# Designing a minibinder against a DUF2249 domain-containing protein

The target was a bacterial DUF2249 domain-containing protein.

Target sequence: MALRWVESMNEIQLDNRGLHPPEPMIRILEALDNMNGPGKLTAIMERQPRFLFPELETRGLRYTCEPNGEGYLLTVERDA

Starting binder: QQELKELLKKMAKLLKELKNKDLSPKIKSFFKRMFEQMKKKIESGEDEDPEEVEDAFDAMKSLSKNR

Here is the predicted structure of the unmutated complex.
């Protein structure tokens, strides 16, 4: 039974606190570019990456960005 | 309005400099798309948050300096 292998194949966690723009967005995009196949990226952000959302949509990626403490937690998923 | 158009001109120059930087084509395309979206909003007369335009300019300027 391989119930968890797909969801754990590519998991990337980034902490983008303390970085100056545009470095948080670049780190996210570089991590997504290096993700071979389906996977999930989460990133701790100090602010909403508003310019990133249209780019994620252009790439066909699902995402959420929800308040998390004083900042935000961004989740990006790539399907198979 | 006029200040936002001047920022767009400066960003267009920074975008040209970005073509020669050691960044992936996909990241370069992201900054190009970001610029085009802001340009479209400003030229159409839509209200655009000046702070967001300045943030985009600062990001591109920092990228040009540090890469």
């Amino acid at each position: 039974m391989a119930l968890r292998w797909v969801e754990s194949m590519n998991e990337i966690q980034l902490d983008n606190r303390g970085l100056h723009p545009p470095e948080p967005m670049i780190r996210i995009l570089e991590a997504l570019d290096n993700m071979n196949g389906p996977g999930k990226l989460t990133a701790i952000m100090e602010r909403q990456p508003r310019f990133l959302f249209p780019e994620l949509e252009t790439r066909g990626l699902r995402y959420t960005c929800e308040p998390n403490g004083e900042g935000y937690l961004l989740t990006v998923e790539r399907d198979a | 309005q006029q200040e936002l158009k001047e920022l767009l001109k400066k960003m267009a120059k920074l975008l040209k400099e970005l073509k020669n930087k050691d960044l992936s084509p996909k990241i370069k395309s992201f900054f190009k798309r970001m610029f085009e979206q802001m340009k479209k909003k400003i030229e159409s007369g839509e209200d655009e948050d000046p702070e967001e335009v300045e943030d985009a300019f600062d990001a591109m300027k920092s990228l040009s300096k540090n890469r």

All structures and binding outcomes described here are computational predictions, not measurements.

## Leu63 to Phe

The first candidate replaced Leu63, which rested on the target's Pro22 from the binder's third helix, with Phe. The modelled interaction got much weaker. No reliable pose emerged, perhaps because a rigid ring is too bulky here.

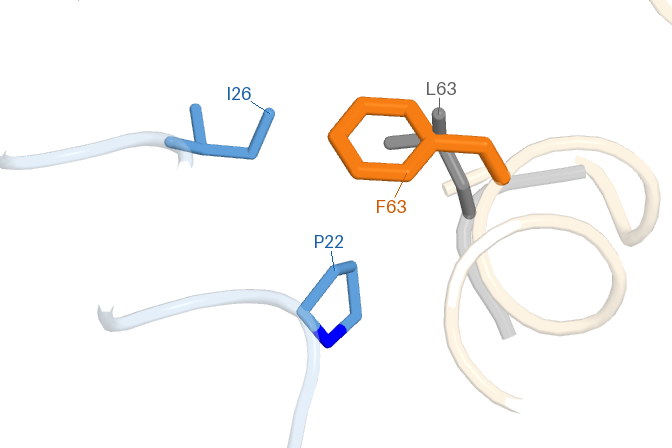
Leu63 to Phe near the target's Pro22 and Ile26, with the old side chain gray, the new one orange and target residues blue. Only one of the repeated predictions is pictured each time, with dashes for its possible hydrogen bonds; the discussion ignores those that don't recur across predictions.

## Lys26 to Ala

Lys26, in the binder's second helix, only grazed the target's Asp33 and Arg59. With Ala there, the modelled interaction was essentially unchanged. Ala still brushed Asp33, suggesting that the lysine had contributed little.

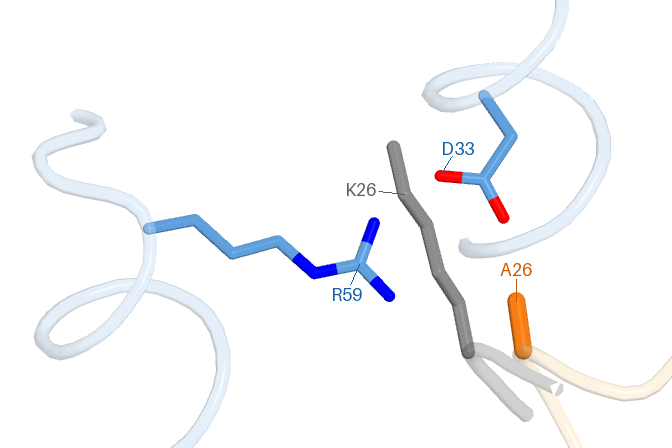
Lys26 to Ala beside the target's Asp33 and Arg59.

## Arg33 to Gln

The binder's Arg33 formed a salt bridge with the target's Glu55, though it lay near the like-charged Arg59. Swapping it for Gln weakened the modelled interaction. Gln merely skimmed the target's Pro54 and Glu55, so the bridge was probably worth more than the repulsion cost.

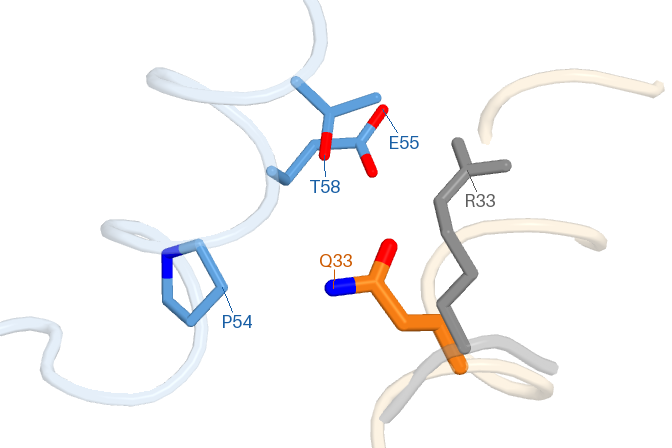
Arg33 to Gln with the target's Pro54, Glu55 and Thr58.

## Phe30 to Ser, Met34 to Tyr and Gln37 to Leu

In the second helix, Phe30 lay against the target's Met25, Leu29, Phe51 and Glu55, Met34 met Phe51, and Gln37 grazed Pro54. Together these swaps left the modelled interaction far weaker, without a dependable pose. Losing the Phe30 ring is a plausible cause, but was not isolated.

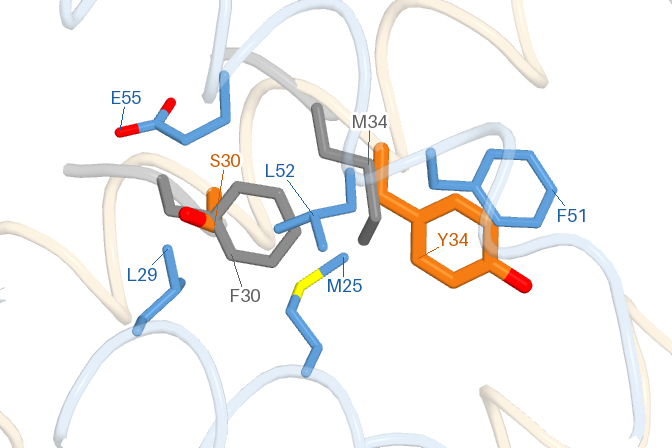
Phe30 to Ser and Met34 to Tyr among the target's Met25, Leu29, Phe51, Leu52 and Glu55.

## Arg67 to His

The binder's terminal Arg67, which paired with the target's Glu23, became His. The modelled interaction got weaker. Shorter and mostly uncharged, His hardly reached Glu23, and a new bridge from binder Asp55 to target Arg47 apparently did not compensate.

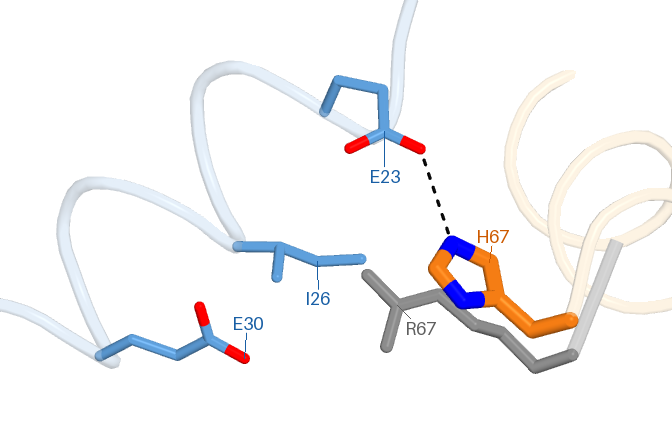
Arg67 to His near the target's Glu23, Ile26 and Glu30.

## Met34 to Glu

This candidate put Glu in place of Met34, which leaned on the target's Phe51. The result was a much weaker modelled interaction and no trustworthy pose. Burying a carboxylate against an aromatic ring likely costs too much in lost hydration.

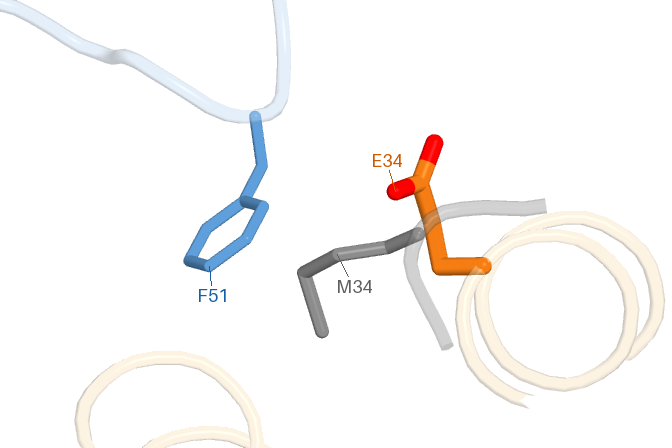
Met34 to Glu beside the target's Phe51.

## Ile27 to Asn

The binder's Ile27 nestled against the target's Ile26, Leu29 and Glu30. Asn made the modelled interaction weaker. It kept Leu29 and hydrogen-bonded to the target's Asp33 and Arg59, but those bonds seemingly could not replace the lost nonpolar contact. Binder Glu52 also lost its bridge to target Arg50.

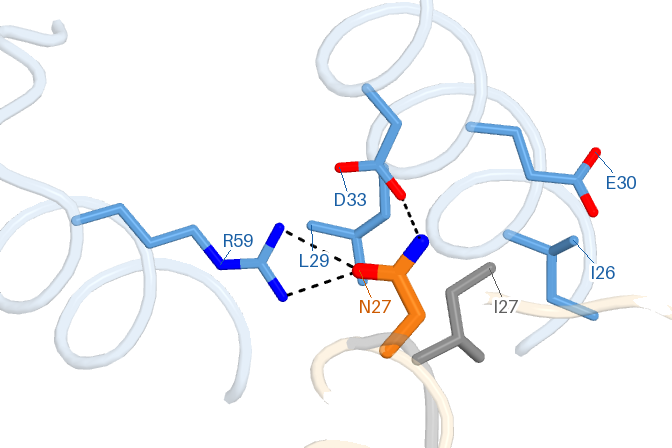
Ile27 to Asn with the target's Ile26, Leu29, Glu30, Asp33 and Arg59.

## Lys26 to Asn, Phe31 to Asn and Leu63 to Met

Lys26 skirted the target's Asp33 and Arg59, Phe31 covered its Pro22 and Ile26, and Leu63 met Pro22. With all three swapped, the modelled interaction weakened sharply and the pose became uncertain. I suspect the loss of the Phe31 ring, though the effects cannot be separated.

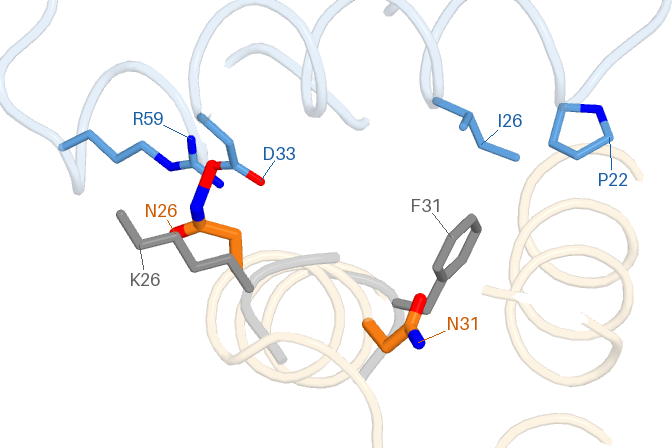
Lys26 to Asn and Phe31 to Asn near the target's Pro22, Ile26, Asp33 and Arg59.

## Ala59 to Leu

Ala59, in the binder's third helix, sat against the target's Pro21 and Pro22. Leu strengthened the modelled interaction, and this candidate became the best design so far. Leu lay on Pro22, probably filling space that Ala had left open. Binder Asp49 took over the bridge to target Arg50 from Glu52, which settled against Arg50 and Phe51.

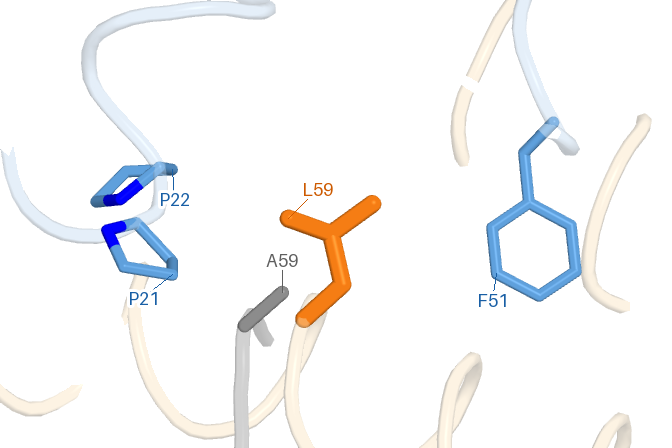
Ala59 to Leu with the target's Pro21, Pro22 and Phe51.

## Phe30 to Ile

Next, Ile alone replaced Phe30, the ring spanning the target's Met25, Leu29, Phe51 and Glu55. The modelled interaction was far weaker, with no convincing pose. Being hydrophobic was apparently not enough; the site seems to need the ring's reach and flat shape.

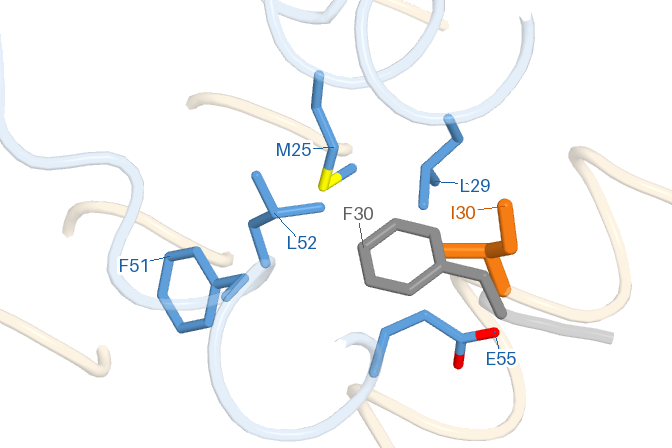
Phe30 to Ile among the target's Met25, Leu29, Phe51, Leu52 and Glu55.

## Asp55 to Glu

The binder's Asp55 bridged to the target's Arg50 and touched Phe51. Lengthening it to Glu made the modelled interaction stronger, and the swap joined Leu59 in the best design so far. Glu kept both contacts and also lay along Arg50, presumably thanks to its extra methylene. Binder Leu59 gained the target's Pro21 and Met25, although some contacts near the binder's tail were lost.

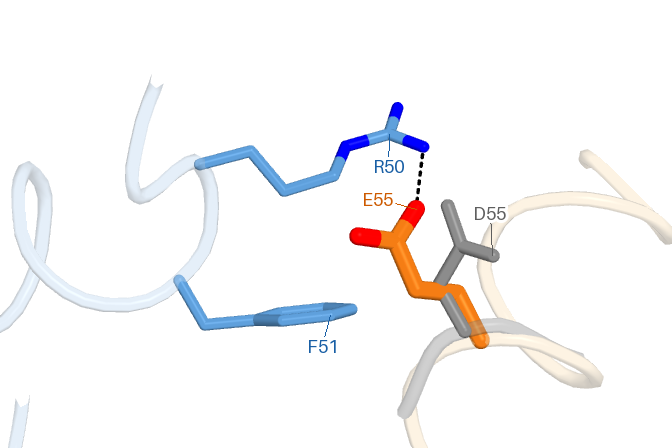
Asp55 to Glu beside the target's Arg50 and Phe51.

## Leu59 to Glu

The binder's Leu59 now fitted among the target's Pro21, Pro22, Met25 and Phe51. Glu in its place greatly weakened the modelled interaction. It traded those contacts for a salt bridge with target Arg47, and binder Phe31 lost Pro22 and Ile26. A charge seems ill suited to this nonpolar patch.

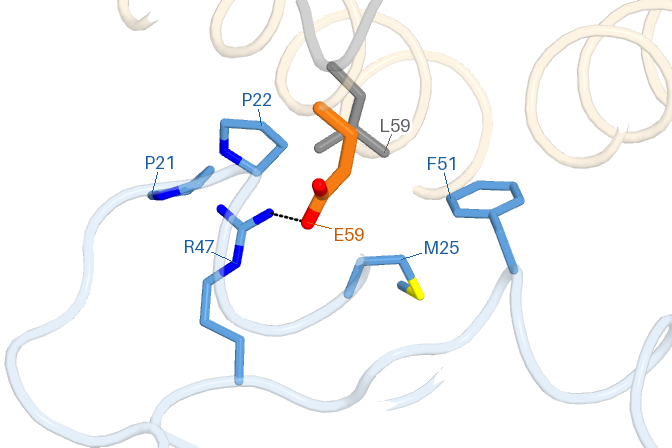
Leu59 to Glu with the target's Pro21, Pro22, Met25, Arg47 and Phe51.

## Ser62 to Asn

Ser62, in the third helix, brushed the target's Pro21 and Pro22. Changing it to Asn left the modelled interaction about the same, so Ser stayed. Asn hydrogen-bonded to the Pro21 backbone, perhaps only replacing a bond to water.

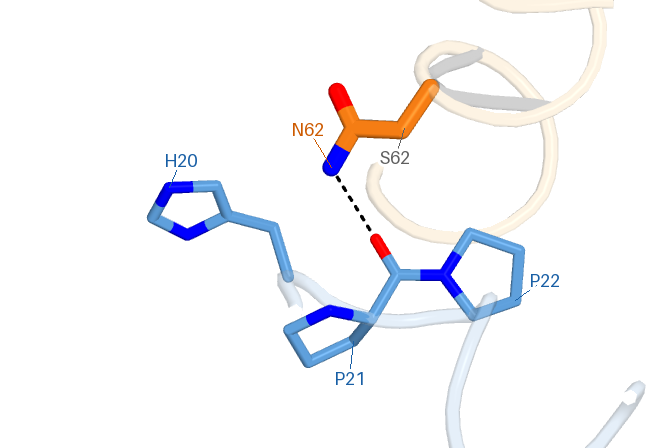
Ser62 to Asn near the target's His20, Pro21 and Pro22.

## Leu59 to Phe

Here Phe replaced Leu59 amid the target's Pro21, Pro22, Met25 and Phe51. The modelled interaction became much weaker. The ring kept only Pro21 and Met25, and binder Phe31 came away from Pro22 and Ile26, as though the extra bulk propped the surfaces apart.

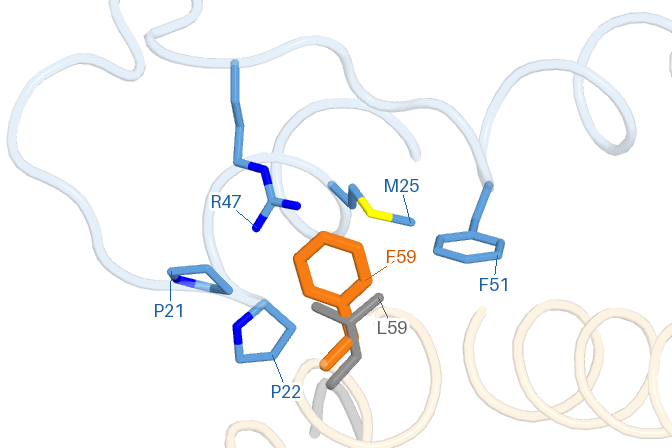
Leu59 to Phe with the target's Pro21, Pro22, Met25, Arg47 and Phe51.

## Leu4 to Ile, Lys26 to Ser and Arg67 to Asn

Leu4, in the first helix, had no lasting target contact; Lys26 rested on the target's Asp33, and Arg67 bridged to Glu23 while lying against Ile26. This combination gave a weaker modelled interaction. Ser26 hydrogen-bonded to the target's Asp33 and Arg59, but Ile4 and Asn67 made no steady contact. Losing the arginine probably hurt, as it had with His.

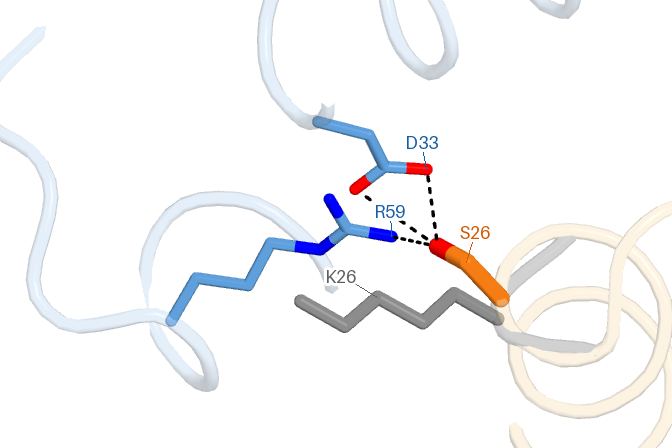
Lys26 to Ser beside the target's Asp33 and Arg59.

## Glu52 to Asp, Ala56 to Gly and Arg67 to Asn

The binder's Glu52 lay against the target's Arg50 and Phe51, Ala56 against Phe51, and Arg67 against Glu23 and Ile26. Shortening all three weakened the modelled interaction considerably. Asp52 bridged to Arg50, but Gly56 scarcely met Phe51 and Asn67 disengaged. The losses may have added up, and Gly can also loosen a helix.

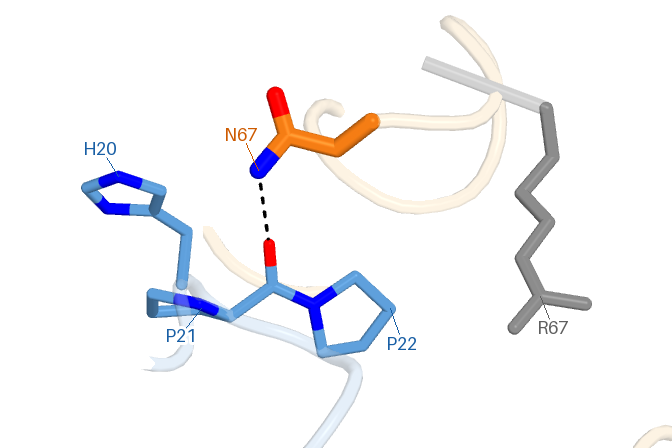
Arg67 to Asn with the target's His20, Pro21 and Pro22, the old binder overlaid on the new pose.

## Glu55 to Asp, Ala56 to Ile and Leu63 to Met

The binder's Glu55 engaged the target's Arg50 and Phe51, Ala56 touched Phe51, and Leu63 touched Pro22. After these swaps the modelled interaction was far weaker. Asp55 kept Arg50 but lost Phe51, Ile56 still met Phe51, and Met63 added Pro21. Undoing the earlier Glu55 gain likely contributed, but the contacts do not explain so large a drop.

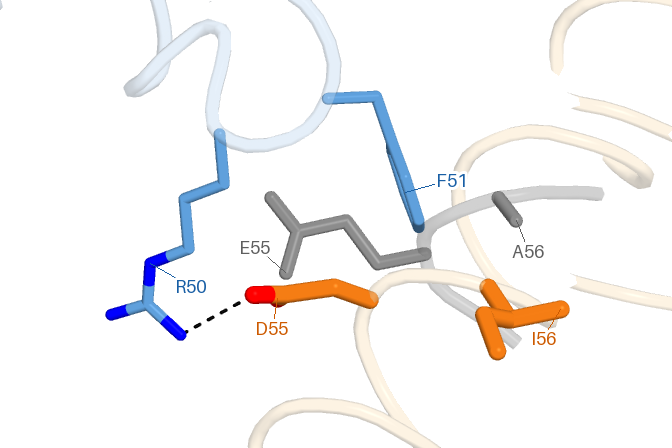
Glu55 to Asp and Ala56 to Ile near the target's Arg50 and Phe51, the old binder overlaid on the new pose.

## Pro25 to Gly, Lys26 to Ser and Met34 to Ile

In the second helix, Pro25 made no lasting target contact, Lys26 rested on the target's Asp33, and Met34 on Phe51. The modelled interaction got stronger, and all three swaps entered the best design so far. Gly25 stayed clear, Ser26 hydrogen-bonded to the target's Asp33 and Arg59, Ile34 kept Phe51, and binder Phe30 gained target Leu52. The new bonds may have helped, but Ser26 had also appeared in a losing candidate, and no swap was isolated.

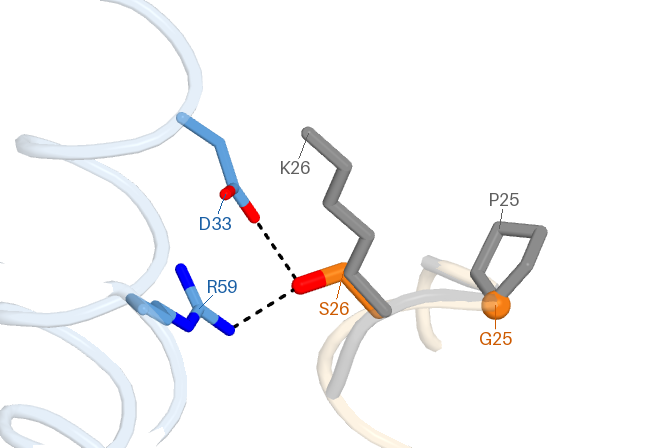
Lys26 to Ser and Pro25 to Gly near the target's Asp33 and Arg59.

## Ser62 to Asn on the updated binder

Ser62, still just brushing the target's Pro21 and Pro22, was again swapped for Asn. The modelled interaction hardly moved, and Ser was retained. The hydrogen bond to the Pro21 backbone reappeared, with no evident benefit.

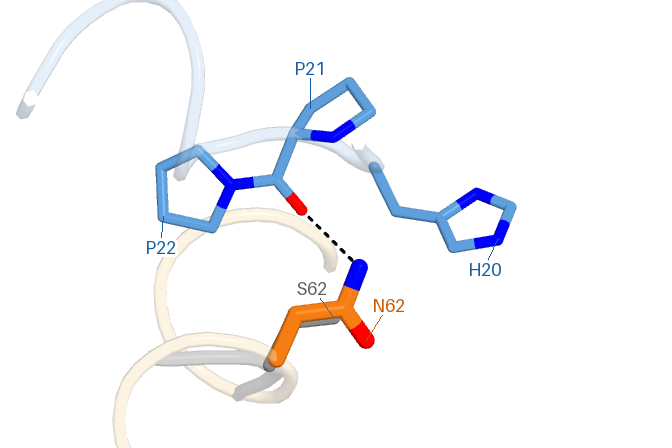
Ser62 to Asn beside the target's His20, Pro21 and Pro22.

## What this target wants from a binder

The best design overall carried Gly25, Ser26, Ile34, Glu55 and Leu59. Its modelled interaction was far stronger than the starting binder's, and its interface was confidently predicted.

Final binder: QQELKELLKKMAKLLKELKNKDLSGSIKSFFKRIFEQMKKKIESGEDEDPEEVEEAFDLMKSLSKNR

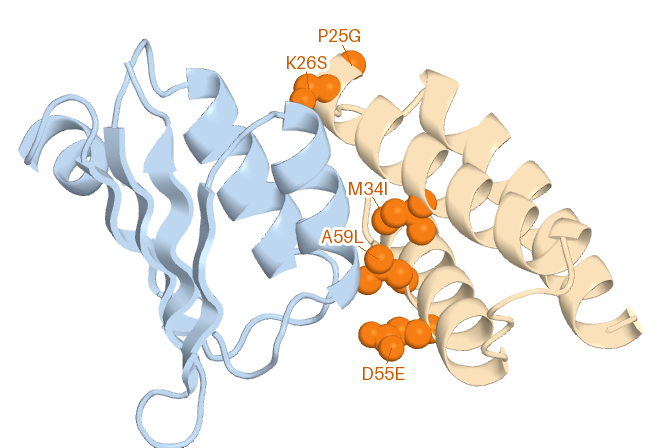
The final complex, with the target pale blue, the binder pale orange and side chains that differ from the start as orange spheres.

The predictions favor a closely fitted nonpolar core from the binder's second and third helices. Phe30 needs its ring over the target's Met25, Leu29 and Phe51, with Ile27 alongside. Position 59 suits Leu better than Ala, Phe or Glu, and position 63 suits Leu better than Phe. Position 34 should stay nonpolar against the target's Phe51. Phe31 and Ala56 look worth keeping, though they were changed only in combinations.

Around that core, the predictions favor long charged side chains: binder Arg33 for target Glu55, binder Arg67 for target Glu23, and binder Glu55 for target Arg50. Ser26 offers hydrogen bonds to the target's Asp33 and Arg59, with unproven individual benefit. The models argue against charges in the core, extra rings at binder positions 59 and 63, and trading nonpolar contact for a hydrogen bond or salt bridge.